Student: This site on the RNA-binding protein KhpA from Chloroflexota mixes hydrophobic helical surface with charged side chains. How does a binder cover the greasy parts while accommodating the charges?

The target is: MLEAYQELAEFIIKGLVDNPAQVQISASEERGQIVLEVRVAEGDAGRIIGKQGRVINAIRTLLEAHADGRGERISLDIL

The starting minibinder, of 84 residues, is: DNPTKDYVNAFETMAADDSKEAIKKGLVKKKDWGKFALKMMRKHANDDAYWDRAIKERPEAKDQILKAREIAKRIAELYAKLVQ

Tutor: We can compare mutants, each made by substitution in the current lead, the best binder so far. All structures and binding effects here are predictions from computer-generated interfaces, not measurements.

Student: What does Leu78Tyr do in the binder's helix 4?

Tutor: It is predicted to destabilize the complex greatly. Leucine rests against target Glu7 and Phe11, whereas the mutant has no reliable modelled placement. The larger ring may not fit.

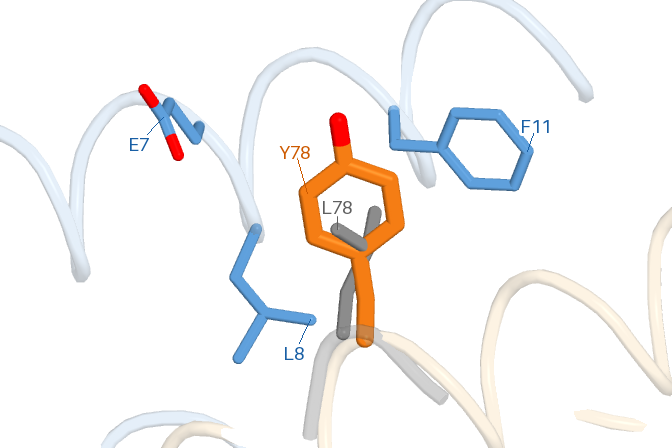
Leu78Tyr is shown with the old side chain gray, the new one orange, and target Glu7, Leu8 and Phe11 blue. In every panel, a dashed line is a polar contact in that particular model; only those that persist from model to model count as bonds in the text.

Student: And Ala16Arg + Ile75Val, in helices 1 and 4?

Tutor: The pair is predicted to destabilize the complex. Ala16 touches target Thr61 and Leu62, while arginine hydrogen-bonds to Thr61 instead. Shortening Ile75 keeps target Phe11 but loses Ile12. Either loss of nonpolar contact could be responsible.

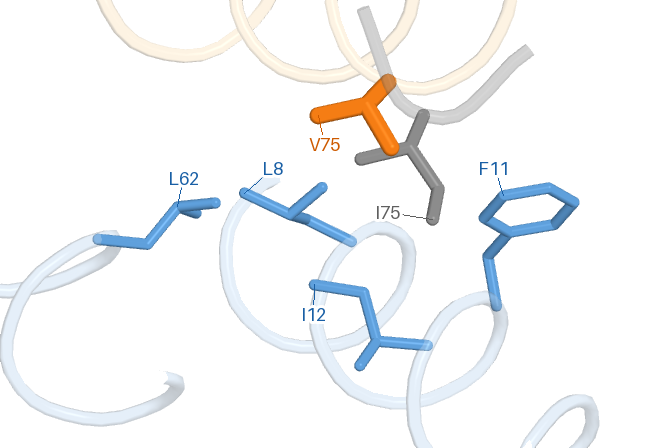
Ile75Val is shown with target Leu8, Phe11, Ile12 and Leu62.

Student: What about Tyr79Met in helix 4?

Tutor: Strong destabilization is predicted. Tyrosine lies against target Leu8 and Leu62 and hydrogen-bonds to the Leu62 backbone. Methionine has neither ring nor hydroxyl, perhaps why no dependable arrangement emerges.

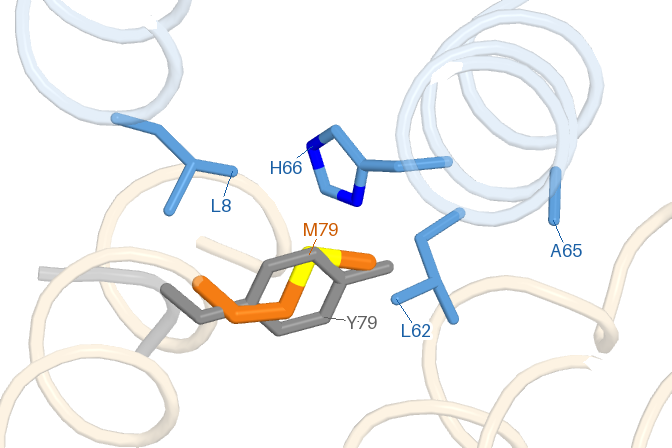
Tyr79Met appears beside target Leu8, Leu62, Ala65 and His66.

Student: And Val8Ala + Tyr79Phe?

Tutor: Together they are predicted to destabilize the complex severely, leaving its geometry uncertain. Phenylalanine cannot make tyrosine's hydrogen bond, and alanine trims a helix 1 side chain that meets target Leu16. Their effects cannot be separated.

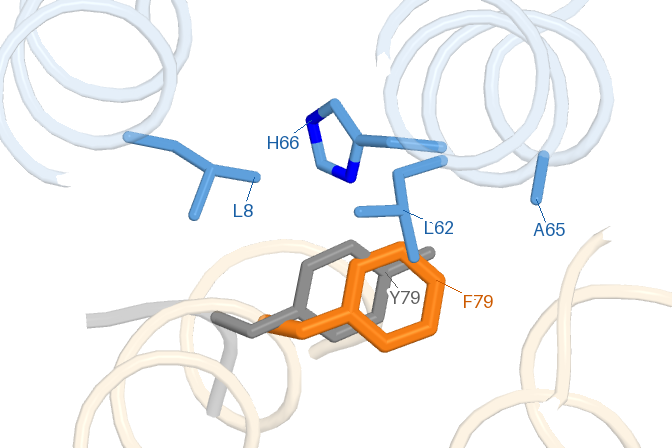
Tyr79Phe is drawn with target Leu8, Leu62, Ala65 and His66.

Student: How does Glu12Trp fare in helix 1?

Tutor: It is predicted to destabilize the complex. Glutamate touches target Ala58, while tryptophan also reaches Ile12, Val55, Ile59 and Leu62. Binder Asp17 gains a salt bridge to target Arg54, but binder Gly34 loses its backbone hydrogen bond to target Ala65. The bulky ring may shift how the binder sits.

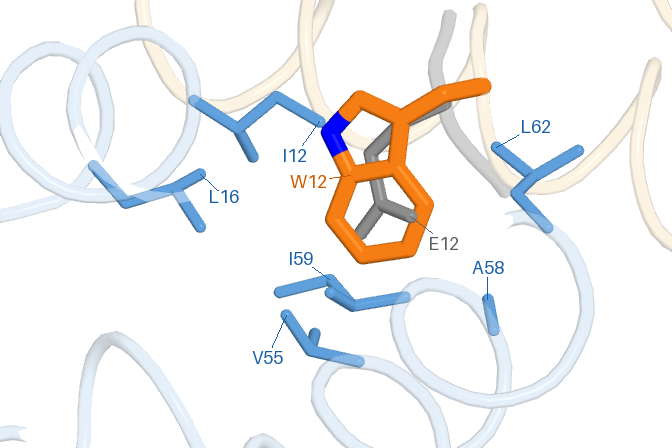
Glu12Trp appears among target Ile12, Leu16, Val55, Ala58, Ile59 and Leu62.

Student: What about Val8His?

Tutor: Predicted stability is essentially unchanged. Histidine retains target Leu16, adds Ile12 and Gly15, and hydrogen-bonds to the Ile12 backbone. The cost of burying a polar ring may offset those gains, and valine stays.

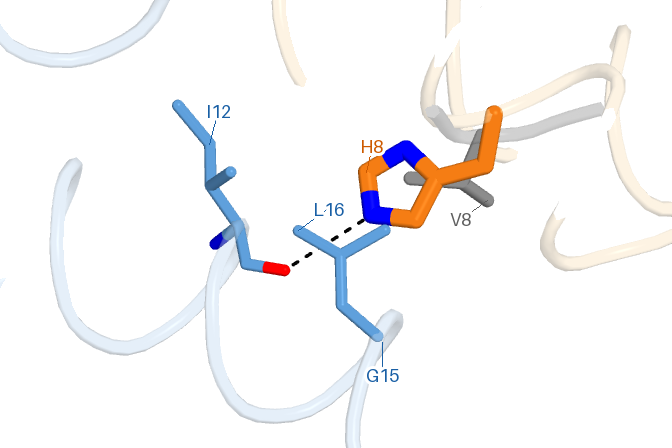
Val8His is shown with target Ile12, Gly15 and Leu16.

Student: And Arg74Val in helix 4?

Tutor: The prediction is a large destabilization. Arginine lies against target Phe11, and the mutant cannot be placed with confidence. A long cationic side chain can cover an aromatic ring that valine may not reach.

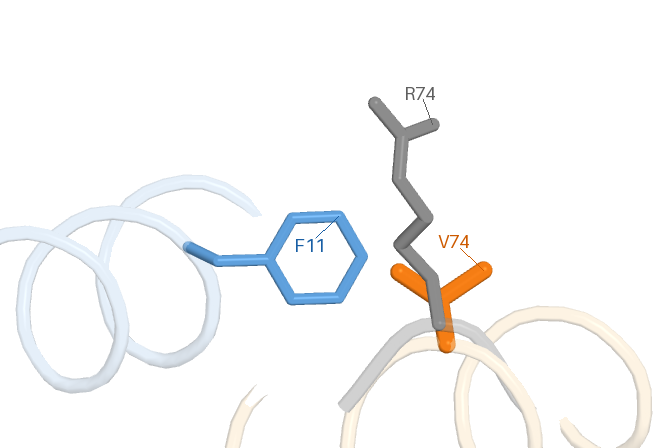
Arg74Val is drawn beside target Phe11.

Student: What does Leu82Tyr do near that helix's end?

Tutor: It is predicted to destabilize the complex sharply. Leu82 nestles against target Ala4 and His66, its backbone hydrogen-bonding to that histidine. Tyrosine might crowd this spot, but there is no trustworthy mutant structure to check.

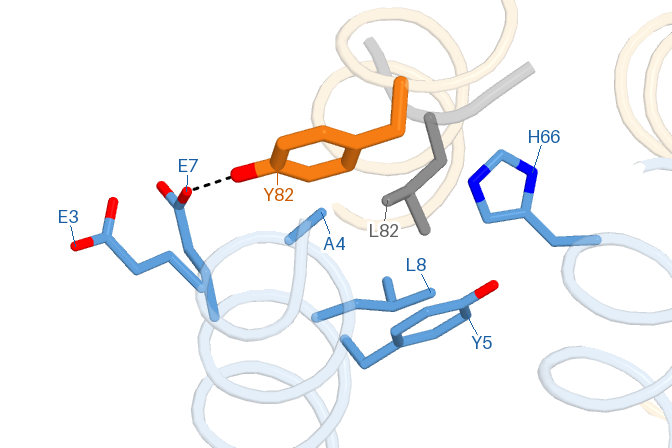
Leu82Tyr appears with target Ala4, Tyr5, Leu8 and His66.

Student: And Met41Leu in helix 2?

Tutor: This is predicted to stabilize the complex, and the mutant becomes the current lead. Both side chains touch target Leu62, so contacts alone do not explain it. Leucine's lower flexibility may help.

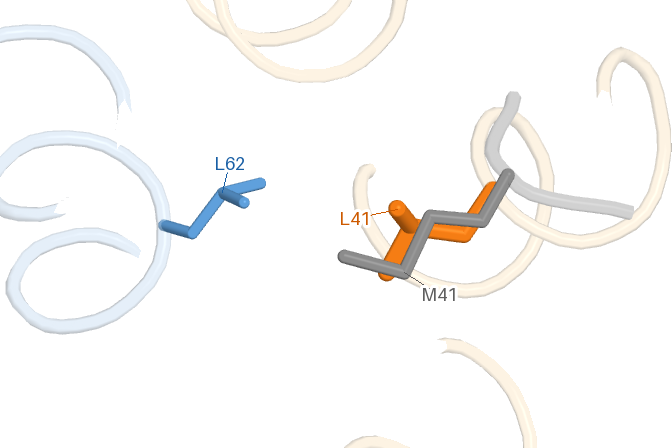
Met41Leu is shown beside target Leu62.

Student: What about Ile75Leu?

Tutor: It is predicted to destabilize the complex greatly. Both isomers meet target Phe11 and Ile12. Elsewhere, the binder's own Phe11 gains target Leu62, while binder Lys5 loses its contacts with target Val17, Asp18 and Arg47. Different branching may alter the fit across the interface.

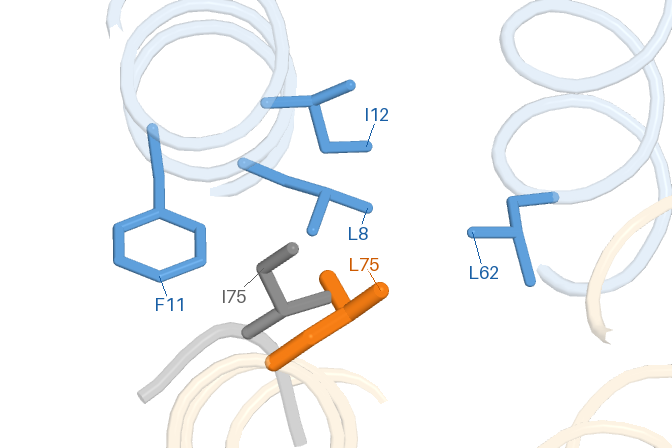
Ile75Leu is drawn with target Leu8, Phe11, Ile12 and Leu62.

Student: How does Glu12Leu fare?

Tutor: Stabilization is predicted, so it is carried forward. In the current lead, glutamate has a modelled hydrogen bond to the backbone of target Ile59. Leucine instead touches target Ile12, and binder Asn9 gains target Val55. This greasy patch seems to suit a medium hydrophobic side chain better than a charge or tryptophan's bulk.

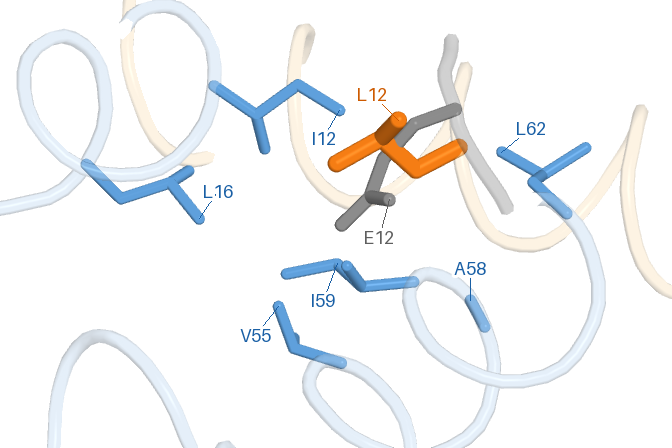
Glu12Leu appears among target Ile12, Leu16, Val55, Ala58, Ile59 and Leu62.

Student: And Lys5Ala, early in helix 1?

Tutor: It is predicted to stabilize the complex and joins the current lead. Lysine touches target Leu16 and Val17 and pairs with Asp18, but sits near positively charged Arg47. Alanine keeps only Leu16, while binder Asn2 now hydrogen-bonds to target Asp18 and binder Asp6 forms a salt bridge with target Arg47. Relief of charge repulsion is a plausible reason.

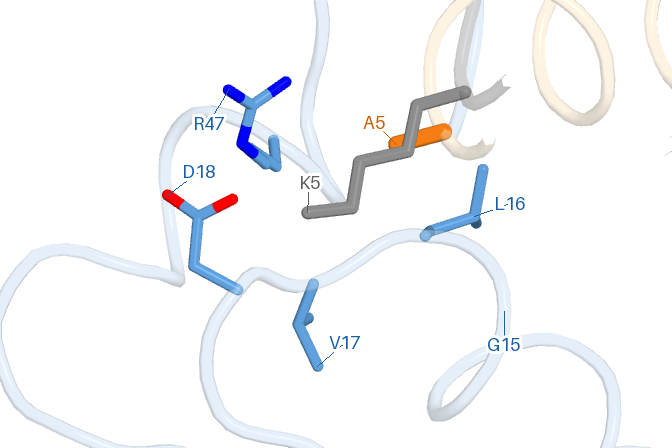
Lys5Ala is shown with target Leu16, Val17, Asp18 and Arg47.

Student: What does Val8Ile do?

Tutor: Computed stability stays about level, so valine remains. Isoleucine reaches target Gly15 as well as Leu16, but binder Asp6 loses its salt bridge and binder Leu12 loses target Leu16. These changes may cancel.

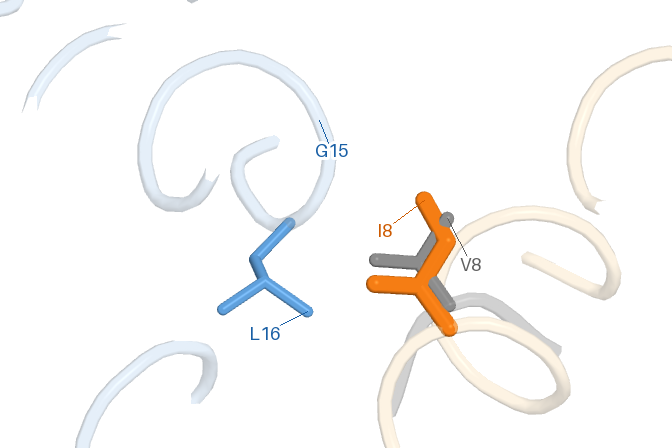
Val8Ile is drawn beside target Gly15 and Leu16.

Student: And Thr13Ile in helix 1?

Tutor: It makes little predicted difference and is not kept. Threonine only grazes target Arg54 and Ala58. Isoleucine sits more fully against Arg54, perhaps balancing the lost bridge between binder Asp6 and target Arg47.

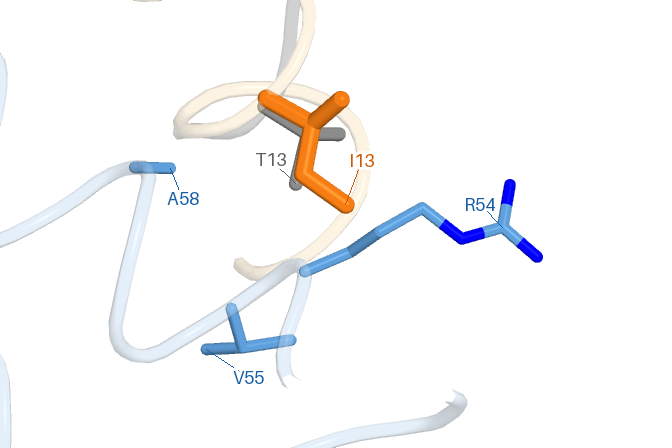
Thr13Ile appears with target Arg54, Val55 and Ala58.

Student: What about Ala16Leu + Ile75Tyr?

Tutor: This pair is predicted to destabilize the complex strongly. Position 16 keeps target Ala58 and Thr61 but loses Leu62. Tyrosine adds target Leu8 and Leu62 to Phe11 and Ile12, while binder Leu12 loses target Leu16. Either enlargement could overfill the interface.

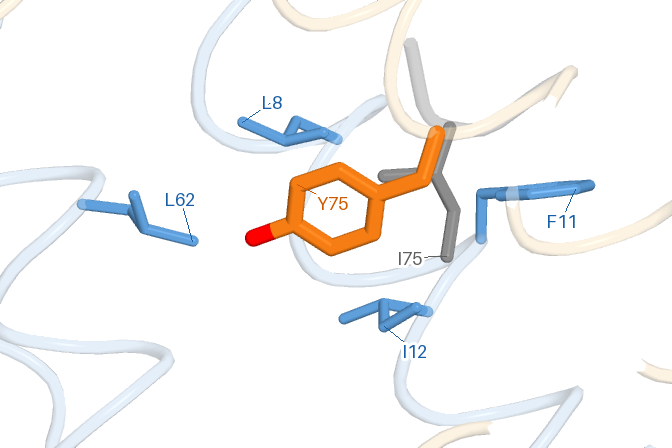
Ile75Tyr is shown with target Leu8, Phe11, Ile12 and Leu62.

Student: And Ile75Leu, now that the current lead carries Leu12 and Ala5?

Tutor: Destabilization is predicted again, though less severe. Target Phe11 and Ile12 remain in contact. Despite gains elsewhere, binder Lys81 loses its salt bridge to target Glu7, and binder Leu82 loses target Tyr5. Isoleucine's shape may help seat helix 4.

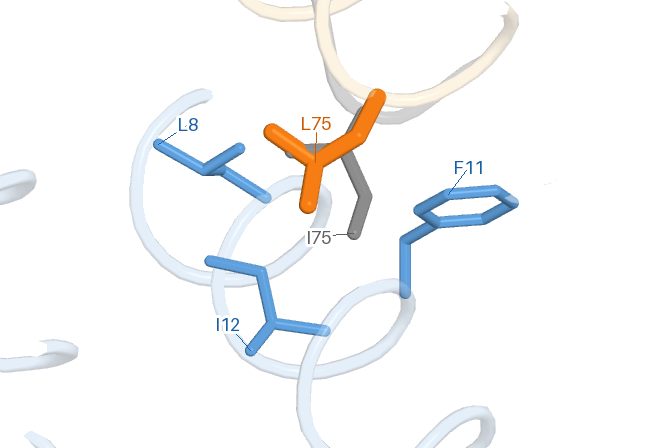
Ile75Leu is drawn beside target Leu8, Phe11 and Ile12.

Student: How does Asn9Ala + Ser19Val fare?

Tutor: The pair is predicted to stabilize the complex, and both helix 1 substitutions are kept. Alanine preserves asparagine's contact with target Val55, and valine settles against target Thr61, which serine hardly reaches. Binder Lys30 gains target Asp68, while binder Gly34 loses its hydrogen bond to target Ala65. Less polar surfaces may be easier to bury, but neither substitution can be credited alone.

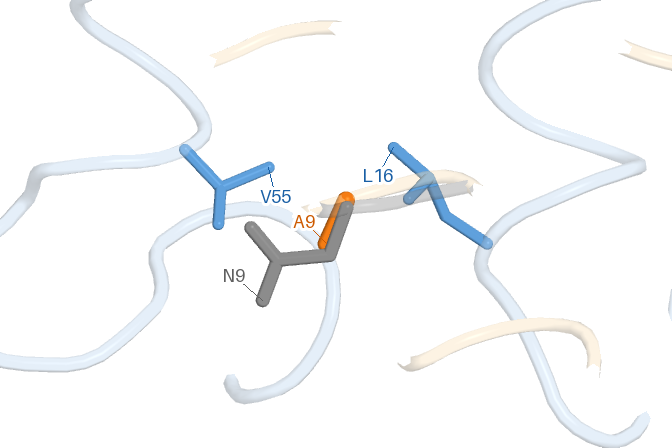
Asn9Ala appears with target Leu16 and Val55.

Student: Which design ranks highest overall?

Tutor: The one carrying Lys5Ala + Asn9Ala + Glu12Leu + Ser19Val + Met41Leu. It is predicted to form a far more stable complex than the start, with a confidently modelled interface.

Its sequence is: DNPTADYVAAFLTMAADDVKEAIKKGLVKKKDWGKFALKMLRKHANDDAYWDRAIKERPEAKDQILKAREIAKRIAELYAKLVQ

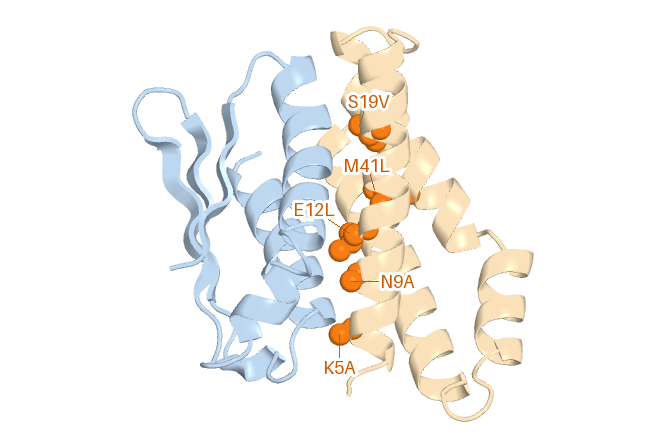
The whole complex shows the target pale blue, the binder pale orange, and side chains differing from the start as orange spheres.

Student: So what does this target want from a binder?

Tutor: The predictions favor closely fitted side chains on helix 4. Binder Ile71, Arg74, Ile75 and Leu78 gather around target Phe11, with long arginine preferred at 74, isoleucine at 75 and leucine at 78. Binder Tyr79 offers a ring and a hydrogen bond to target Leu62, binder Leu82 meets target His66, and binder Lys81 pairs with target Glu7.

On helix 1, they favor modest nonpolar side chains: alanine at 5, leucine at 12, and alanine at 9 together with valine at 19. Position 8 tolerates valine, isoleucine or histidine. Alanine stays at 16, though its alternatives appear only in pairs. On helix 2, leucine is preferred to methionine at 41.

They disfavor large aromatics at 12, 78 and 82, leucine at 75, valine at 74, methionine at 79, and a positive charge beside target Arg47. Here, shape and charge appear to matter more than touching additional residues.